The target is a phage tail assembly chaperone-like domain-containing protein from Marinobacter sp., possibly a single domain of it.

Target sequence: MARTRMENGVEIELTAAEEAARDAEEEAWLAGTLSRAWKKVRDIRDDLLALSDWTQLLDVPLKTTELGKWKAYRQKLRNLPQDFTDPKDVVWFASPSGHLPPEAKE

Starting minibinder sequence: SKEEIREKIKEITREVIKEYKEKIEKGGEEKQRKLVFKILSALMIRSFKEMPDEAETVKELLDDAFFEVLEEVELDENIKEKLAELMKVVMQ

A model of the two together, with the target as the first chain:
Amino acid sequence: MARTRMENGVEIELTAAEEAARDAEEEAWLAGTLSRAWKKVRDIRDDLLALSDWTQLLDVPLKTTELGKWKAYRQKLRNLPQDFTDPKDVVWFASPSGHLPPEAKE
Amino acid sequence: SKEEIREKIKEITREVIKEYKEKIEKGGEEKQRKLVFKILSALMIRSFKEMPDEAETVKELLDDAFFEVLEEVELDENIKEKLAELMKVVMQ
């Protein structure tokens, strides 16, 4: 069914031009929603990278196997925006020390 | 000495908390959680960078020195709780 609007108390069908304008508004709203959701994902990811930066300092006393786990964790974080098409599908994972962000709902 | 390293970590902790205190107490809950992460990140990075020859001792003492400073500083108790909880898990 075509969308409608009220005009002088009467419900009428939108014209083709009005439908296109409404579609454009809906597309713009969705694009903004997705952009904000991805920004939130990237902000959390960046915070987790920052919180783990200490593991990459030259003098930090981490064994080779432990450093490897931290490097893998950090690479998974960097890959998040590429590994998921929809920000709603992002699955967070724990760091080698067991930290999981609150946004993971676990 | 361990005592000197401990006091240096405490000094760094006080400086980092001071740098972020106004922003974290004036911000909403989302900004407060984000700044808690930044405080701990800055503390860890600065502690290791300022004492590169003492890295094992820094790693050994960092959490205890941090908790001592939390007991003495003026900071919202909810924020202190968030900092303490996060510190327990970030370095094992």

All structures and outcomes here are computed predictions, and none has been tested by experiment.

What does Lys59Tyr, in the binder's third helix, do to the starting design?

Prediction: The edit is predicted to strengthen binding. Tyr59 lies against the target's Trp54 and Pro61, as the lysine did, while binder Glu56 loses its contact with Pro61. A flat aromatic ring probably suits these two cyclic side chains better than a flexible, charged chain does. This design becomes the parent, the best so far, on which further edits are made and against which they are compared.

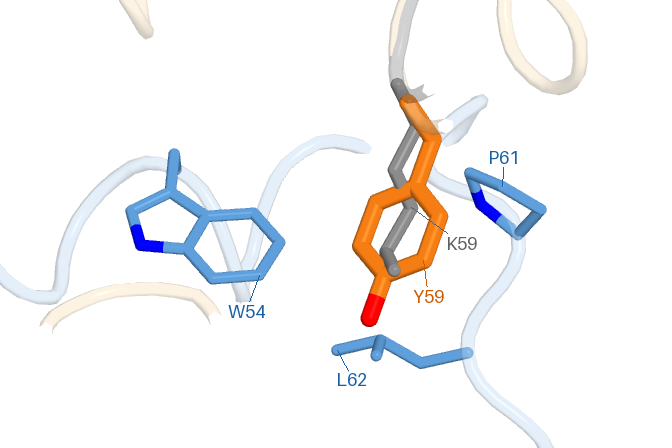
Lys59Tyr is shown with the old side chain in gray, the new one in orange and the target's Trp54, Pro61 and Leu62 in blue. In every panel, a dashed line is a polar contact in that particular model; the text follows the consensus of the predictions, so the two can differ.

How does the parent respond to Thr13Ala in the first helix and Phe37Asn in the second?

Prediction: Predicted affinity is much higher. Position 13 has no lasting contact with the target either way. Phe37 rested against the target's Asp47, Leu51 and His99; Asn37 stays against Leu51 and hydrogen-bonds to Asp47, whose carboxylate plausibly prefers an amide to a nonpolar ring. Binder Ser41 gains side-by-side contact with target Ala50 and a hydrogen bond to the Leu51 backbone, while binder Val90 leaves Leu51. Neither edit can be credited alone, and both pass into the new parent.

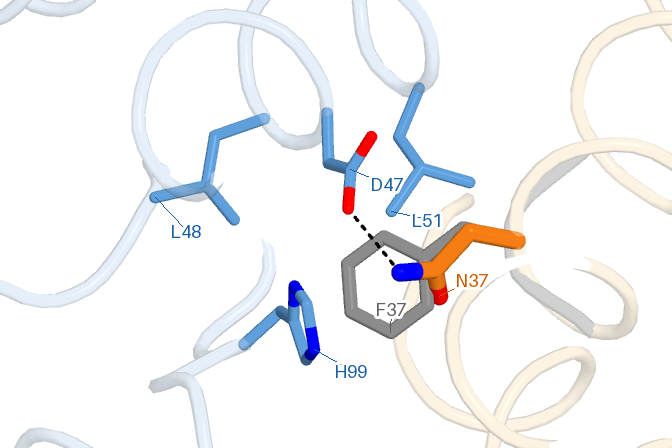
Phe37Asn is shown with the target's Asp47, Leu48, Leu51 and His99.

What happens with Phe48Leu in the second helix and Leu86Gln in the fourth?

Prediction: The pair is predicted to destabilize the complex severely, and the binder can no longer be placed reliably. In the parent, Phe48 covers the target's Trp54, Leu57 and Val60, and Leu86 meets its Leu51 and His99. Shrinking one hydrophobic side chain and making the other polar could loosen both patches, but their shares are unknown. The parent stays.

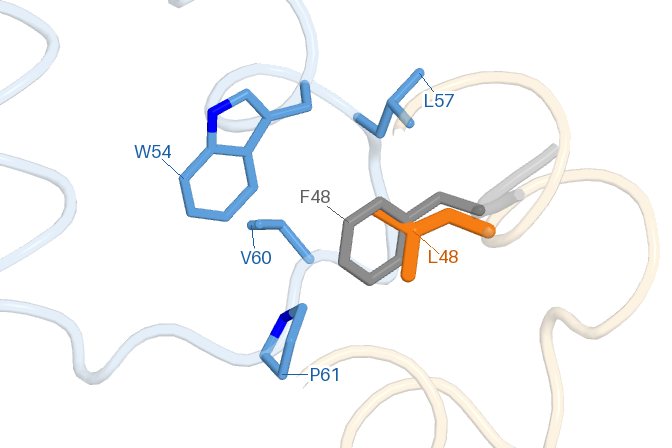
Phe48Leu is shown with the target's Trp54, Leu57, Val60 and Pro61.

What about Phe48Ile together with Gln92Met at the binder's C-terminus?

Prediction: This design is predicted to bind far more weakly. Ile48 touches the target's Leu57 and Asp59 but misses Trp54 and Val60, and Met92 gives up the glutamine's hydrogen bond to the target's Ser97 backbone. Binder Ala55 gains contact with target Pro61, but binder Asn37 and Ser41 lose their hydrogen bonds. A short, branched side chain may fill the ring's place poorly, though the second edit clouds that reading. Neither is kept.

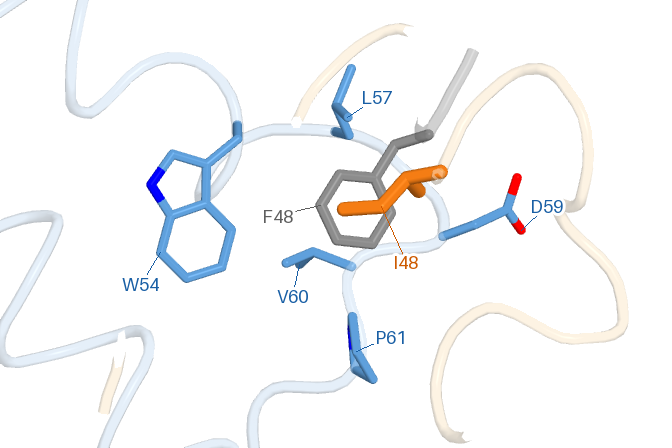
Phe48Ile is shown with the target's Trp54, Leu57, Asp59, Val60 and Pro61.

What is the effect of Lys34Thr in the second helix?

Prediction: Predicted affinity decreases. Lys34 forms a salt bridge with the target's Asp47, which Thr34 replaces with a hydrogen bond, and binder Ser41 loses its bond to the target's Leu51 backbone. A neutral hydroxyl seems a poorer partner for this acid than a positive charge, so the parent keeps lysine.

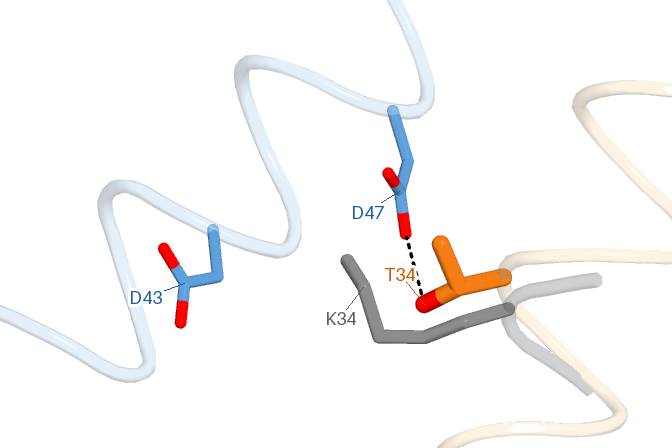
Lys34Thr is shown with the target's Asp43 and Asp47.

How does a design with Phe48Tyr and, in the fourth helix, Val89Arg fare?

Prediction: The edits are predicted to weaken binding greatly. Tyr48 still meets the target's Trp54, Leu57 and Val60, and Arg89 keeps both the backbone hydrogen bond to target Ser97 and the contact with His99. Binder Ser41 loses its hydrogen bond, but the contacts hardly explain so large a drop. Burying a hydroxyl or a charge could be costly. Both edits are dropped.

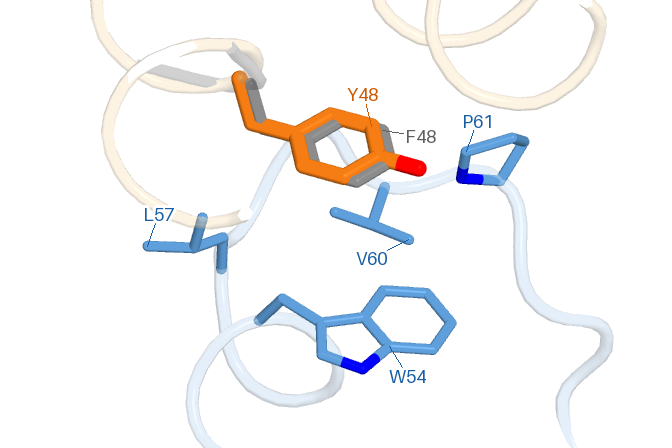
Phe48Tyr is shown with the target's Trp54, Leu57, Val60 and Pro61.

What follows from Ala55Trp and Tyr59Val, both in the third helix?

Prediction: Predicted affinity is far lower, and the binder's position becomes uncertain. In the parent, little Ala55 sits against the target's Asp59, and binder Tyr59 against its Trp54 and Pro61. Tryptophan may crowd the first site and valine may leave a gap at the second; either could be responsible. The parent is unchanged.

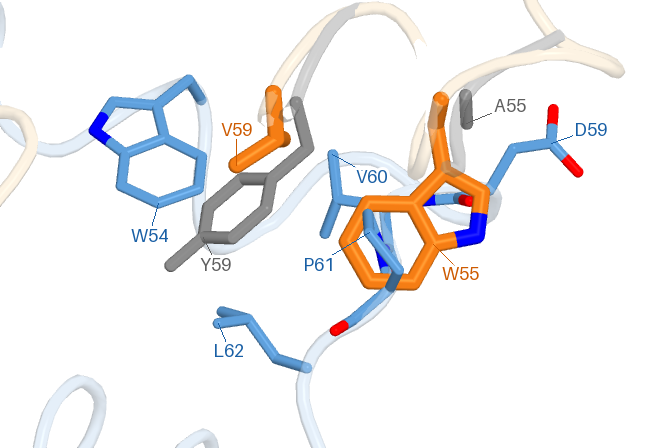
Ala55Trp and Tyr59Val are laid onto the parent's pose, with the target's Trp54, Asp59, Val60, Pro61 and Leu62.

What does Ser41Trp do in the second helix?

Prediction: It is predicted to destabilize the complex markedly. Trp41 retains contact with the target's Ala50 and hydrogen-bonds to its Asp53, but loses the serine's bond to the Leu51 backbone. Binder Val90 regains target Leu51, while binder Pro52 leaves target Asp59. The new contacts apparently cannot make up for displacing a small side chain that fits close to the target's backbone. Serine stays.

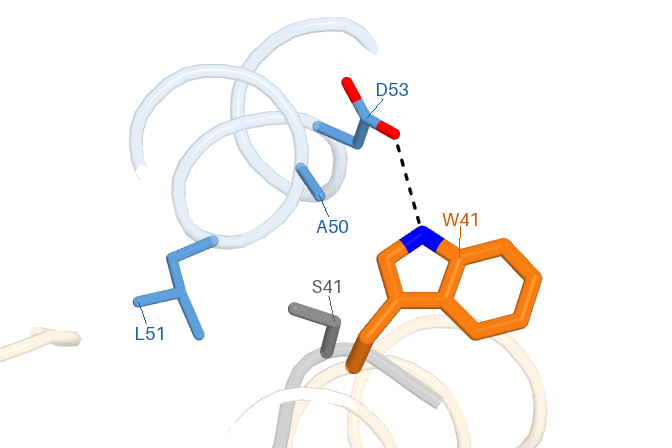
Ser41Trp is shown with the target's Ala50, Leu51 and Asp53.

How does Ser41Asp combined with Val89Tyr compare with the parent?

Prediction: Predicted affinity falls steeply. Asp41 still touches the target's Ala50, but loses the bond to the Leu51 backbone and puts a negative charge near the target's Asp53. Tyr89 preserves the valine's contacts with target Ser97 and His99. Binder Glu56 regains target Pro61, and binder Pro52 loses target Asp59. Repulsion between the acids is a plausible cause, although the tyrosine may contribute. Neither edit is carried forward.

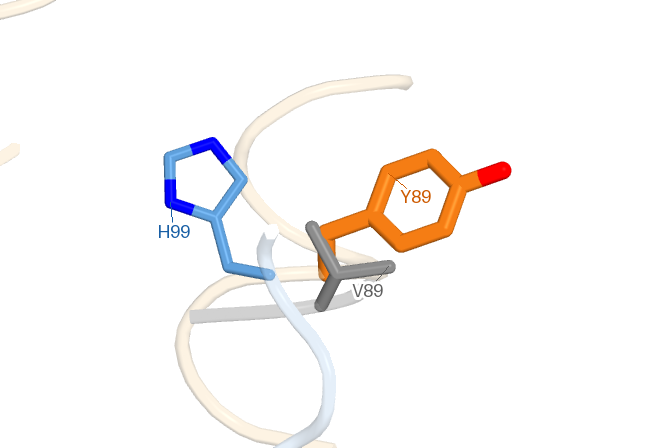
Val89Tyr is shown with the target's His99.

What comes of Gln92Arg at the C-terminus?

Prediction: The design is predicted to bind more tightly. Gln92 lay against the target's Ser97 and hydrogen-bonded to its backbone, whereas Arg92 only grazes it. Elsewhere, binder Arg33 gains contact with target Pro102. The contacts at position 92 do not explain the improvement, which may be indirect. This design is the new parent.

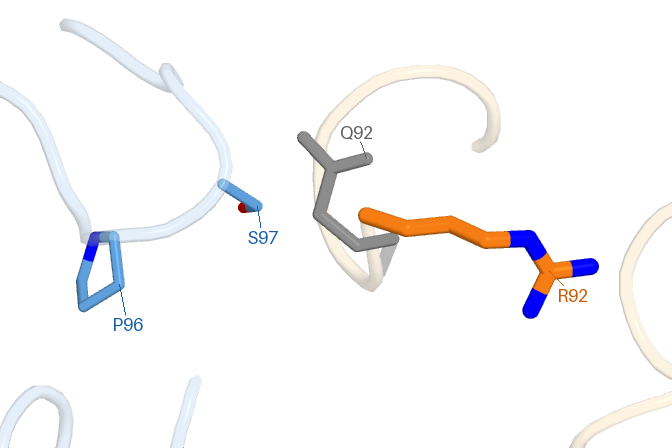
Gln92Arg is shown with the target's Pro96 and Ser97.

What happens with Met91Leu in the binder's C-terminal tail?

Prediction: Predicted affinity is lower. Both side chains rest against the target's Trp54, so the contacts give no clear reason. Methionine is longer and more flexible, and its sulfur interacts well with aromatic rings, which may give it the closer fit. Met91 is retained.

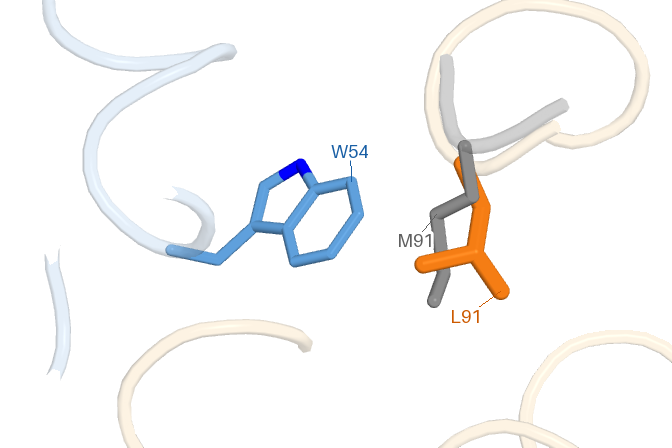
Met91Leu is shown with the target's Trp54.

And what happens with Met91Ser?

Prediction: This edit is predicted to weaken binding sharply. Ser91 scarcely reaches the target's Trp54, and new contacts from binder Val90 to target Leu51 and His99 do not compensate. The order of methionine, then leucine, then serine suggests that this position needs nonpolar surface and reach. The parent stands.

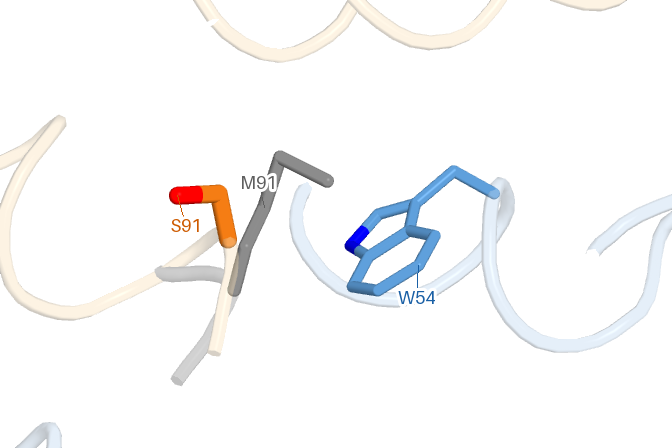
Met91Ser is shown with the target's Trp54.

What does Ala55Ser change in the third helix?

Prediction: Predicted affinity stays about the same. Where alanine simply touched the target's Asp59, Ser55 hydrogen-bonds to its backbone, while binder Arg33 loses a salt bridge with target Glu103. The gain and loss may cancel, and either small residue seems to fit. The parent keeps alanine.

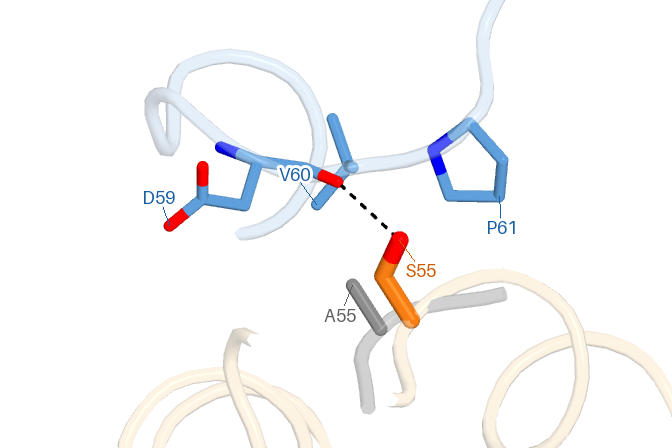
Ala55Ser is shown with the target's Asp59, Val60 and Pro61.

How does Leu86Val fare in the fourth helix?

Prediction: The complex is predicted to be about as stable as before. The shorter Val86 holds on to the target's His99 but no longer reaches its Leu51, and the salt bridge from binder Arg33 to target Glu103 is lost. Neither lost contact appears essential. Leu86 remains.

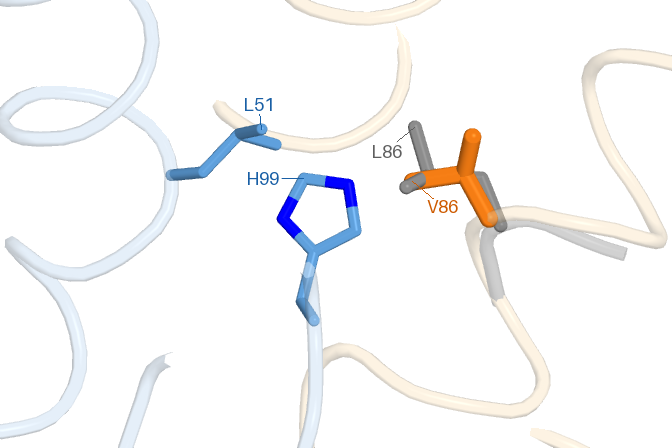
Leu86Val is shown with the target's Leu51 and His99.

What is the effect of Arg92Phe at the C-terminus?

Prediction: There is no appreciable change in predicted affinity. Phenylalanine, like arginine, only brushes the target's Ser97. Since a neutral ring does as well, the earlier gain from arginine is unlikely to depend on its charge. The parent keeps Arg92.

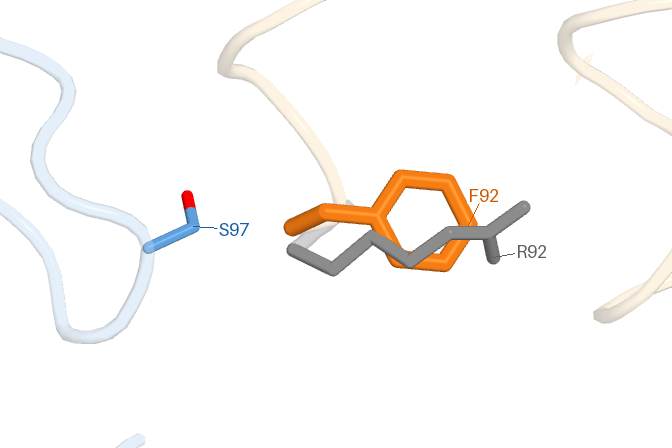
Arg92Phe is shown with the target's Ser97.

What does Phe48Asn do by itself?

Prediction: It is predicted to destabilize the complex drastically, leaving no dependable binding arrangement. A small polar amide presumably cannot replace the ring against the target's Trp54, Leu57 and Val60. This single edit shows that position 48 matters in its own right, in keeping with the paired edits there. Phenylalanine stays.

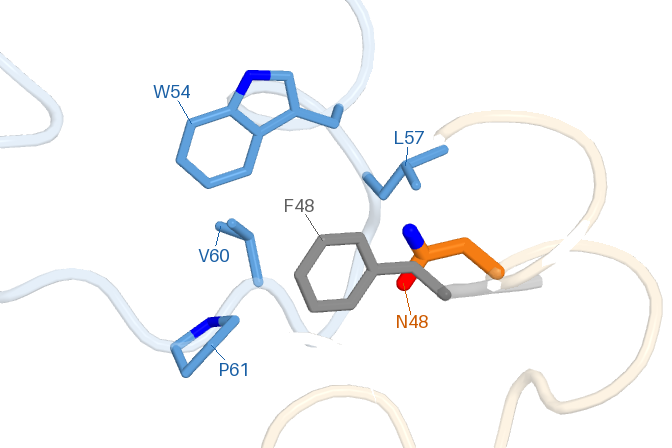
Phe48Asn is shown with the target's Trp54, Leu57, Val60 and Pro61.

How does the parent respond to Ile45Leu in the second helix?

Prediction: The design is predicted to bind about as tightly. Leu45 keeps the isoleucine's contacts with the target's Asp53 and Leu57 but leaves Trp54, and binder Ser41 settles against target Leu51. Other binder residues still cover Trp54, which may be why this change of shape is tolerated. The edit is not adopted.

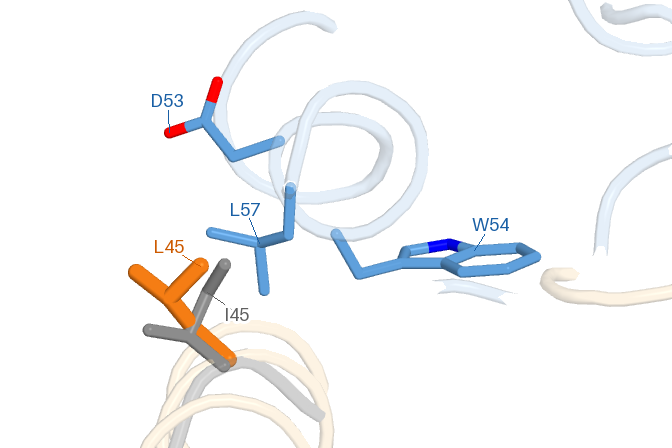
Ile45Leu is shown with the target's Asp53, Trp54 and Leu57.

What follows from Met44Phe in the second helix with Glu56Ala in the third?

Prediction: Predicted affinity decreases greatly. Met44 spans the target's Leu51 and Trp54, whereas Phe44 meets only Trp54. Binder position 56 hardly contacts target Pro61 as either glutamate or alanine. A rigid ring fitting poorly at 44 is the likelier cause, but it is not tested alone. Both edits are discarded.

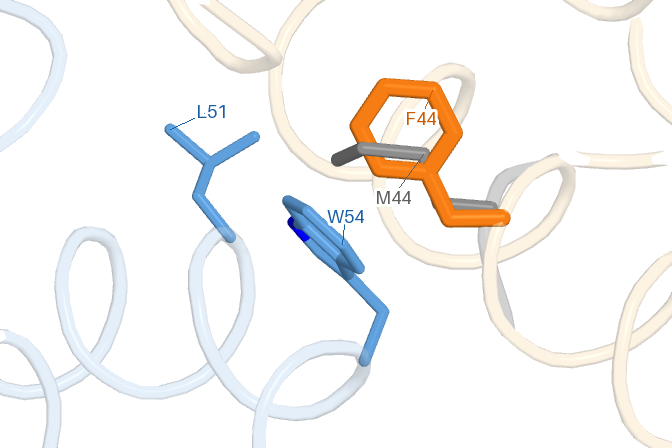
Met44Phe is shown with the target's Leu51 and Trp54.

What does Glu56Tyr do in the third helix?

Prediction: Predicted affinity is essentially unchanged. Tyr56 lies against the target's Pro61, which the glutamate only skims. An extra contact at the edge of the interface apparently adds little, perhaps because binder Tyr59 already covers that proline. The parent stays.

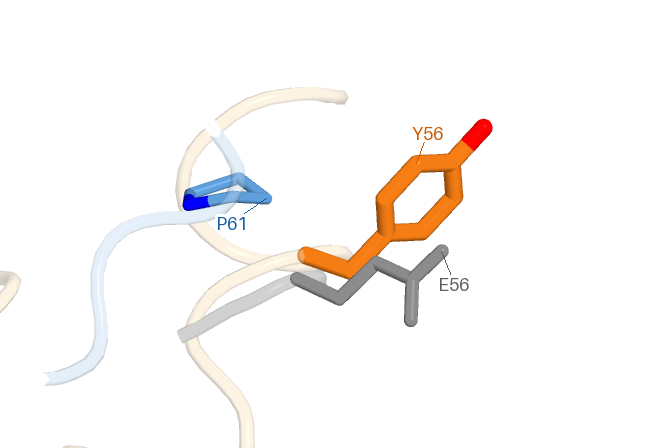
Glu56Tyr is shown with the target's Pro61.

The best design overall carries Thr13Ala, Phe37Asn, Lys59Tyr and Gln92Arg. It is predicted to bind far more tightly than the starting design, with a confidently modelled interface.

Final sequence: SKEEIREKIKEIAREVIKEYKEKIEKGGEEKQRKLVNKILSALMIRSFKEMPDEAETVYELLDDAFFEVLEEVELDENIKEKLAELMKVVMR

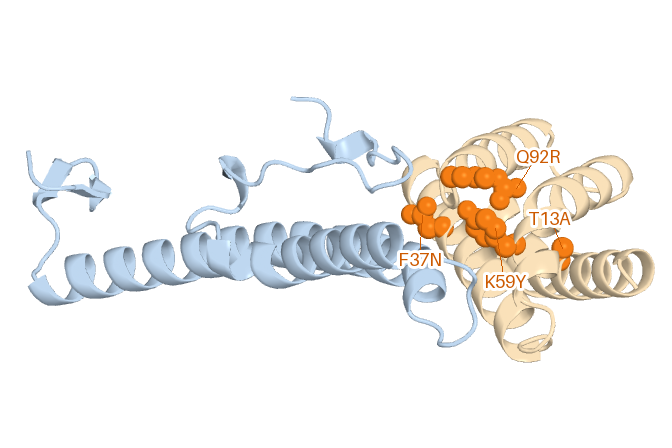
The final complex has the target in pale blue and the binder in pale orange, with side chains that differ from the start as orange spheres.

The predictions favor a binder that surrounds the target's Trp54 and nearby Leu51, Leu57, Val60 and Pro61 with well-fitted, largely nonpolar side chains. On the binder, that means phenylalanine at 48, tyrosine at 59, methionine at 91 and probably at 44, and isoleucine or leucine at 45. Leucine or valine serves at 86, against target His99, and Val89 adds a backbone hydrogen bond to target Ser97.

Beside this patch, the predictions favor matched polar partners: binder Lys34 for a salt bridge to target Asp47, Asn37 (tested only with Thr13Ala) for a hydrogen bond to the same acid, and a small Ser41 for the target's Leu51 backbone. Alanine or serine fits at binder position 55, position 56 accepts glutamate or tyrosine, and 92 does as well with phenylalanine as with arginine.

They argue against replacing binder Phe48, shortening Met91, removing the charge at 34, or putting bulk at 41, and probably against an acid there, close to target Asp53. An added contact does not by itself raise predicted affinity.